The target was a MarR-family regulatory protein from Nocardiaceae, possibly a single domain of it. The site was a largely helical surface, rich in alanine and bordered by loops and a few charged side chains.

The target sequence: MADDIVDAVDRIVQQWRAERPDVDVSPMAVIGRISRAASVLDKRTQAVLAEFGLQPGEFDLIATLRRAGSPHRLTVGQLLDSAMVTSGAVTHRLNRLTDKGLIEREIDPTNRRVVIVQLTPAGIAAVDAALPAHVANEEALLGSLNPDERAQLAGLLKRLLLDLR

The starting binder, a nanobody: QVQLVESGGGLVQPGGSLRLSCAASGFTFEDDVSIWVRQAPGKGPEWIAYILPDGTIYRDDSTKGRFTISRDNAKNTLYLQMTSLKPEDTALYYCARLHFRGGVRIYRGPGTQVTVSS

Predicted complex (target, then binder):
Amino acid sequence: MADDIVDAVDRIVQQWRAERPDVDVSPMAVIGRISRAASVLDKRTQAVLAEFGLQPGEFDLIATLRRAGSPHRLTVGQLLDSAMVTSGAVTHRLNRLTDKGLIEREIDPTNRRVVIVQLTPAGIAAVDAALPAHVANEEALLGSLNPDERAQLAGLLKRLLLDLR
Amino acid sequence: QVQLVESGGGLVQPGGSLRLSCAASGFTFEDDVSIWVRQAPGKGPEWIAYILPDGTIYRDDSTKGRFTISRDNAKNTLYLQMTSLKPEDTALYYCARLHFRGGVRIYRGPGTQVTVSS
């Protein structure tokens, strides 16, 4: 059983309990594993997306445009609201995607402060080519969890994220 | 040298049919995404259809019932069969190739003009 195996987070918790028994470190069992899982999953996801010529964060942006429906066109503000990526690197990622020919940008003719982003025909094709491989990789990465376990984990993480907004 | 050359365009009456070809050299279609795009005067480029390396086809809804994309890997040629042509189909039609290995690369041909007019 996985419960019988000691992992790195179990060792961290055990060490703290020995050195500071006055502190309840049990939250580390959850938070430590979320952090480690996110790091591992990010690496494995990016390895697949790199085969489609995409650098970190680029797929999330073009996928967001693709999900918006035809004509796959959003303001930068709308794009940030819909993406799972923080704003800190968005300009650099948009520049790289533009240089690759996957998106185009224009200034909104009705408001010169608004930048509009749209997928090119190549950008649409790039998302559609990468998406099946991306999902197949996610399926494989979750292979140790059955469908009920995946649903339970998704529900718990959703509740946590909604509370922390 | 990577080259794409379209042919088969021309003047056709409304309701007519045309078959466009895109001959490729310097690469094979099996490894990349193959795309048909059109651009009407004063408008941005509009994708029509594309074929993934595995043969999966995606088509734009606006031309889905009238236009059919296909490829012949032995002849290294991409096709667009157009039927029930309308004046609004008048545009420059070109093929494009999207290549991923070694970074994203997009190749396009010069295009072939399709004019639908009586």

Residues are numbered sequentially along each chain, not by an antibody scheme. Nothing here was measured: structures and binding outcomes alike are predictions.

At the start, the nanobody's framework residues V37, P45 and W47 gathered around target P121, while its I35, Y50 and L52 lay along target A125, D128 and A129. Its CDR3 contributed the hydrophobic L98, F100, V104 and I106. Each round edited the best design so far, which we will call the template.

## Round 1

With I35E + Y50R, predicted binding was far weaker. Binder I35 in CDR1 and Y50 in CDR2 had both rested on target A125, and the tyrosine had hydrogen-bonded to target D128. The variant could not be placed reliably. Arginine might have paired with that aspartate, but two charges beside an alanine were probably costly to bury.

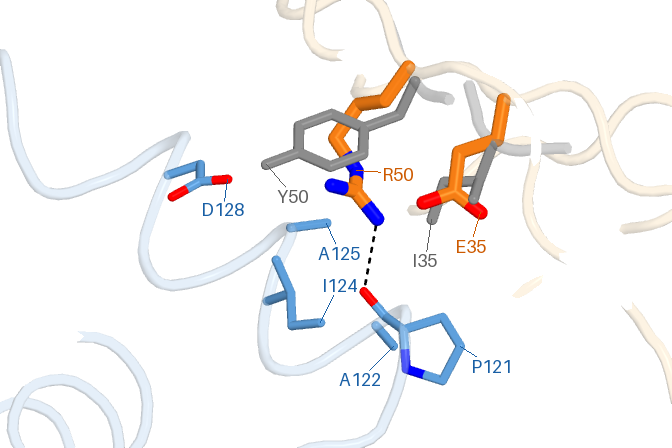
Y50R + I35E near target A125 and D128, with old side chains gray, new ones orange and target residues blue. These views use one predicted model apiece and draw its polar contacts as dashes; the description keeps to bonds found in a majority of the models.

## Round 2

Y50W + F100W came out behind in the prediction. Binder F100 had covered target F52, A126 and A129. Two tryptophans added bulk and removed the tyrosine hydroxyl available to target D128. Either could have mattered, but no dependable pose emerged to tell us.

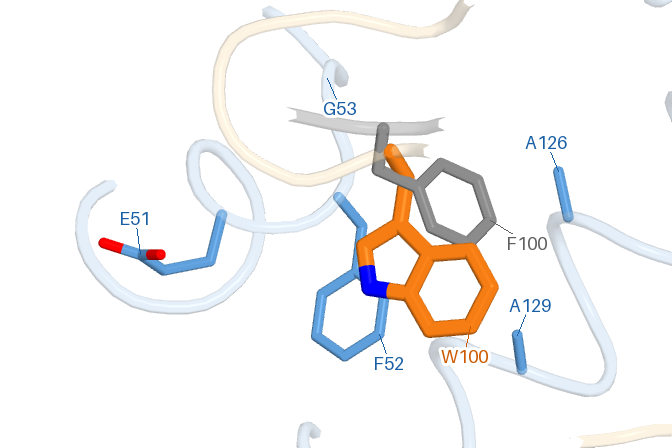
F100W beside target F52, A126 and A129.

## Round 3

F100L + G103S improved the modelled interface, and both edits entered the template. The leucine kept target F52 and A126 but let go of A129, while the serine brushed target F52 and G53, where glycine had made no steady contact. Binder L98 also reached target A122, and binder G102 gained a backbone hydrogen bond with target E51. CDR3 seemed to settle more snugly, though neither edit could be credited alone.

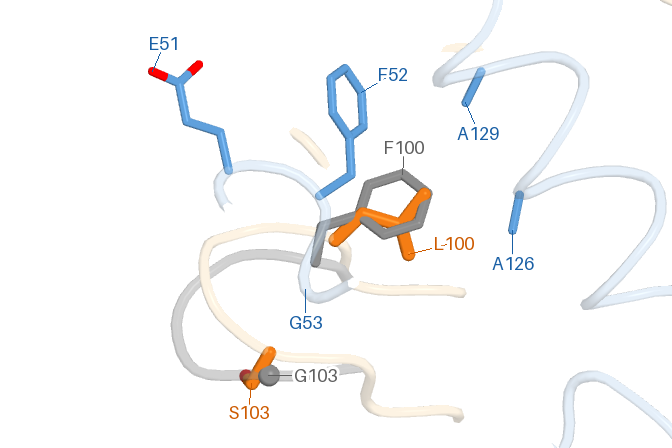
F100L + G103S with target E51, F52, G53, A126 and A129.

## Round 4

G102S + S103A was computed to be strongly unfavorable. These edits altered the binder residue bonded to the backbone of target E51 and removed a hydroxyl near target F52 and G53. The loop's preferred shape may have changed, but the new pose was too uncertain to interpret.

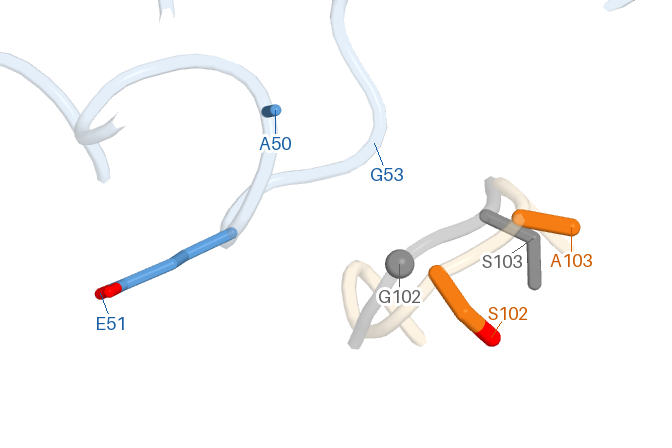
G102S + S103A next to target A50, E51 and G53.

## Round 5

Y58G + L100G made a much poorer predicted binder. In the template, binder Y58 lay against target D128, and binder L100 against target F52 and A126. Glycines removed both side chains, and no convincing pose remained, plausibly through lost packing and a looser backbone.

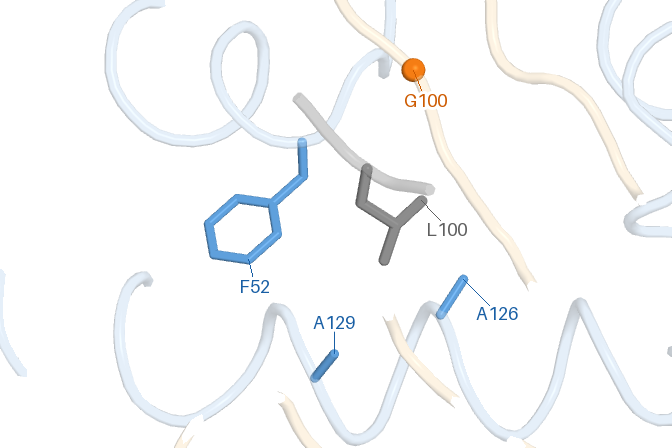
L100G laid onto the template's pose, near target F52, A126 and A129.

## Round 6

After Y58N + I106T, the modelled interface deteriorated. The asparagine only grazed target D128. Binder I106 had fitted against target G101 and A122, whereas threonine just skimmed target K100 and A122. The backbone bond to target E51 also gave way to one between binder L100 and target G53. Smaller, more polar side chains apparently filled this surface less well.

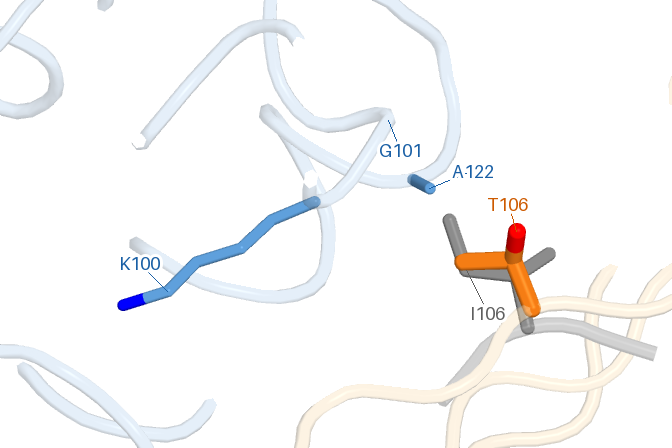
I106T among target K100, G101 and A122.

## Round 7

Y58L + R101Q left predicted binding essentially unchanged, so the template stayed. Leucine leaned on target D128 as tyrosine had, and glutamine, like the arginine before it, scarcely met target E51. Neither the ring nor that charge appeared essential.

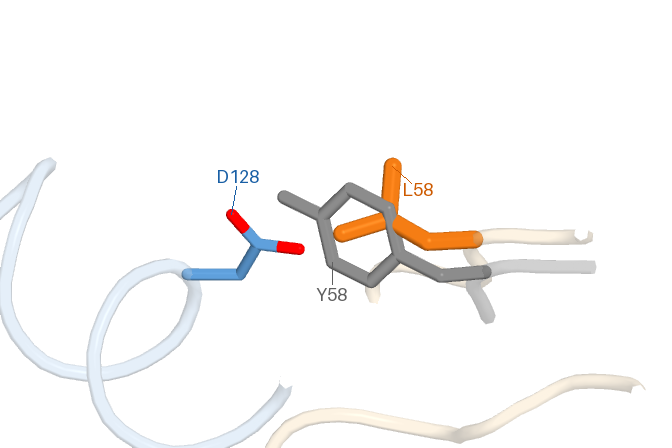
Y58L beside target D128.

## Round 8

L98D + G102Q came out far behind in the prediction. Binder L98 had sat on target A122, A125 and A126, whose methyl groups offer a carboxylate nothing in exchange for lost water. That was a likely cause, although the glutamine also changed the backbone partner of target E51, and the variant had no trustworthy pose.

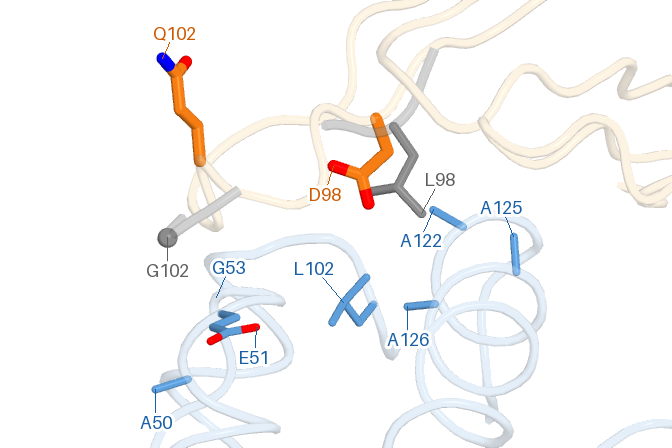
L98D + G102Q laid onto the template's pose, with target E51, A122, A125 and A126.

## Round 9

Predicted binding was much weaker with G102N + V104E, and the binder's placement became uncertain. Its V104 had nestled against target G53, K100 and L102. Despite the nearby lysine, glutamate probably suited this partly hydrophobic spot poorly. We could not separate that from the effect of asparagine beside target E51.

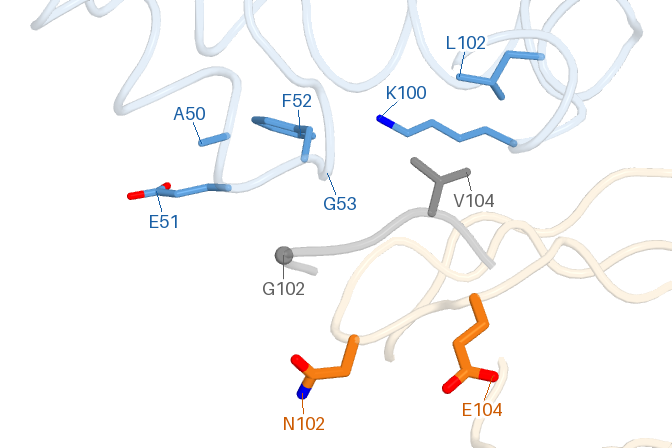
V104E + G102N laid onto the template's pose, near target E51, G53, K100 and L102.

## Round 10

Y58R + S103R was computed to be unfavorable. Binder R58 hardly reached target D128, and binder R103 lost the serine's light contacts. Binder V104 slipped off target L102, and the backbone bond to target E51 was again exchanged for one from binder L100 to target G53. Simply placing arginines near acidic residues had produced no salt bridge.

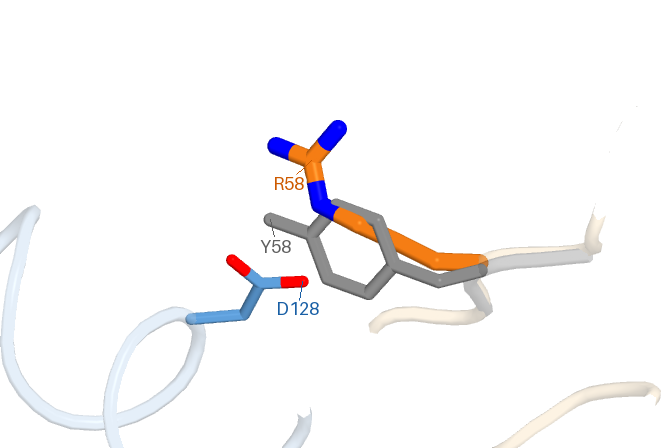
Y58R next to target D128.

## Round 11

Y58G + G102R gave a far better predicted binder, which became the template. Binder R102 kept the backbone hydrogen bond to target E51, then added side-chain packing and a salt bridge to the same glutamate. Binder G58 gave up the contact with target D128.

The new contacts pointed to arginine as the likely source of the gain, although it was not tested alone. They also invited a second look: glycine was not required at binder position 102, and L100G now seemed the likelier problem in round 5.

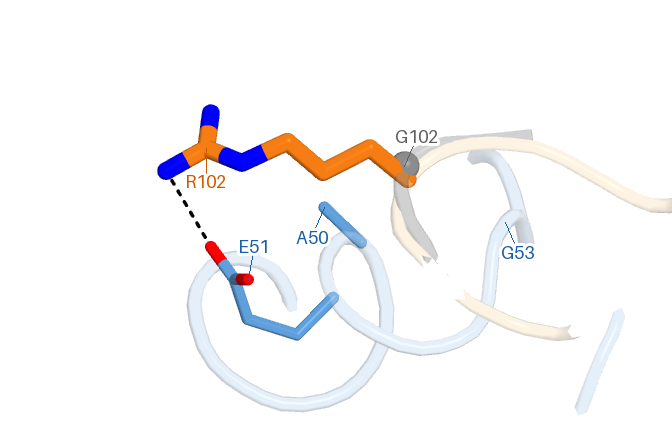
G102R with target A50, E51 and G53.

## Round 12

T28N + V104I came out level in the prediction and was not kept. Binder position 28 made no lasting contact with either side chain. Isoleucine retained valine's partners, target G53, K100 and L102, and added target L54. There was evidently room for another carbon, but the extra contact brought no clear benefit.

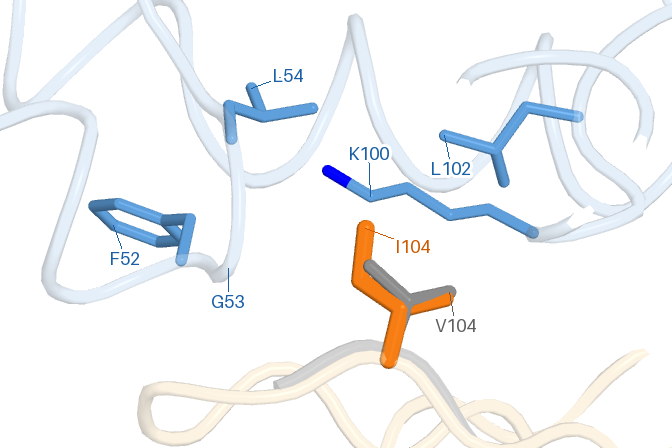
V104I among target G53, L54, K100 and L102.

## Round 13

The modelled interface deteriorated sharply with L98D + L100V, leaving no credible pose. Aspartate again replaced the leucine covering target A122, A125 and A126, while valine shortened the side chain facing target F52 and A126. Two large losses sharing L98D strengthened the inference that this alanine patch disfavored charge.

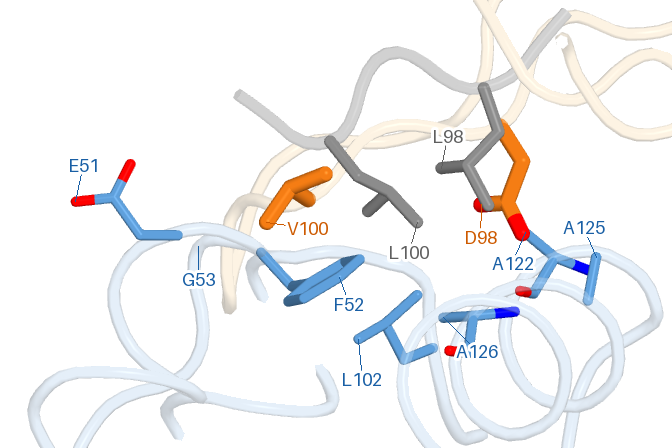
L100V + L98D laid onto the template's pose, by target F52, A122, A125 and A126.

## Round 14

I35L + L52I was computed to be roughly neutral, and the template stood. Binder L35 kept target A125 and added P121, while binder I52 met target A129 as leucine had. Both positions seemed to tolerate different branching when size and hydrophobicity were preserved.

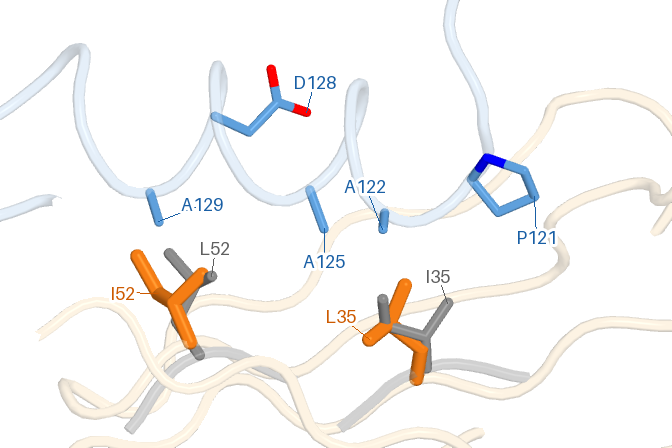
I35L + L52I along target P121, A125 and A129.

## Round 15

L100F + V104W fell far behind in the prediction. Phenylalanine touched target E51 and F52 but lost A126. Tryptophan left target G53, contacted target K100, L102 and A126, and hydrogen-bonded to that lysine's backbone. Meanwhile, binder I35 shifted from target A125 to P121, and binder L98 lost target A125 and A126. The two rings probably levered the binder away from the alanine patch.

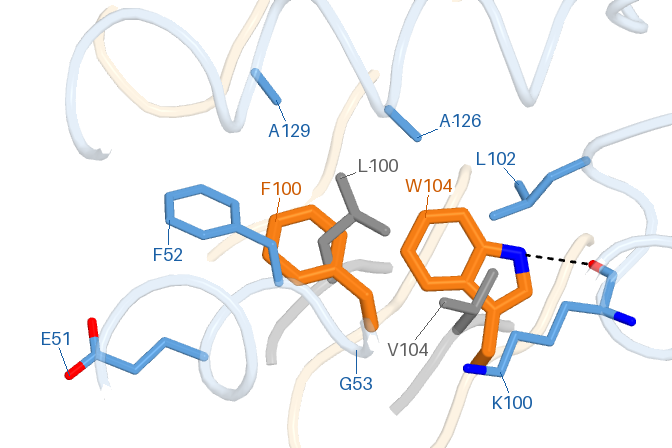
V104W + L100F with target E51, F52, K100, L102 and A126.

## What the predictions favored

The best design came from round 11 and carried Y58G + F100L + G102R + G103S. Its predicted binding was far stronger than the starting nanobody's, with moderate confidence in the modelled interface.

Its sequence: QVQLVESGGGLVQPGGSLRLSCAASGFTFEDDVSIWVRQAPGKGPEWIAYILPDGTIGRDDSTKGRFTISRDNAKNTLYLQMTSLKPEDTALYYCARLHLRRSVRIYRGPGTQVTVSS

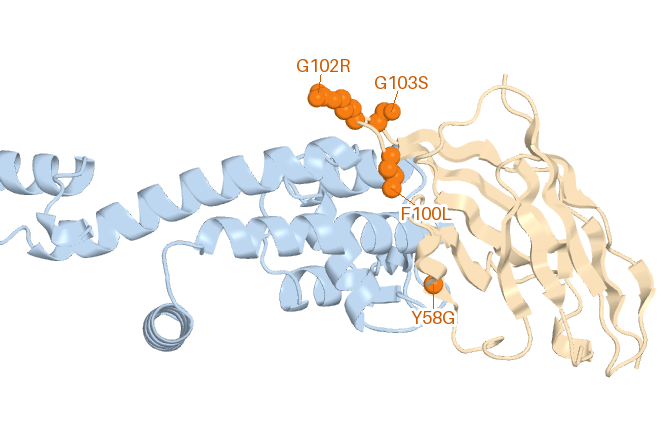
The final complex, with the target pale blue, the binder pale orange and side chains that differ from the start as orange spheres.

The predictions favored a hydrophobic face over the target's alanine-rich helix, with binder I35, L52, L98 and I106 covering target A122, A125, A126 and A129. Binder V37, P45 and W47, never edited, met target P121, and binder Y50 hydrogen-bonded to target D128. Binder position 58 needed no side chain.

In CDR3, the favored combination was leucine at 100 against target F52, valine or isoleucine at 104 against target L102, serine at 103, and arginine at 102, engaging target E51 through both backbone and side chain.

Because edits came in pairs, the cautions remained inferences. The predictions argued against charge at binder positions 35, 98 and 104, against shrinking the side chains at 100 or 106, and against crowding 100 and 104 with large rings. They favored moderately sized hydrophobic residues across the patch, with a positive charge where it could reach target E51.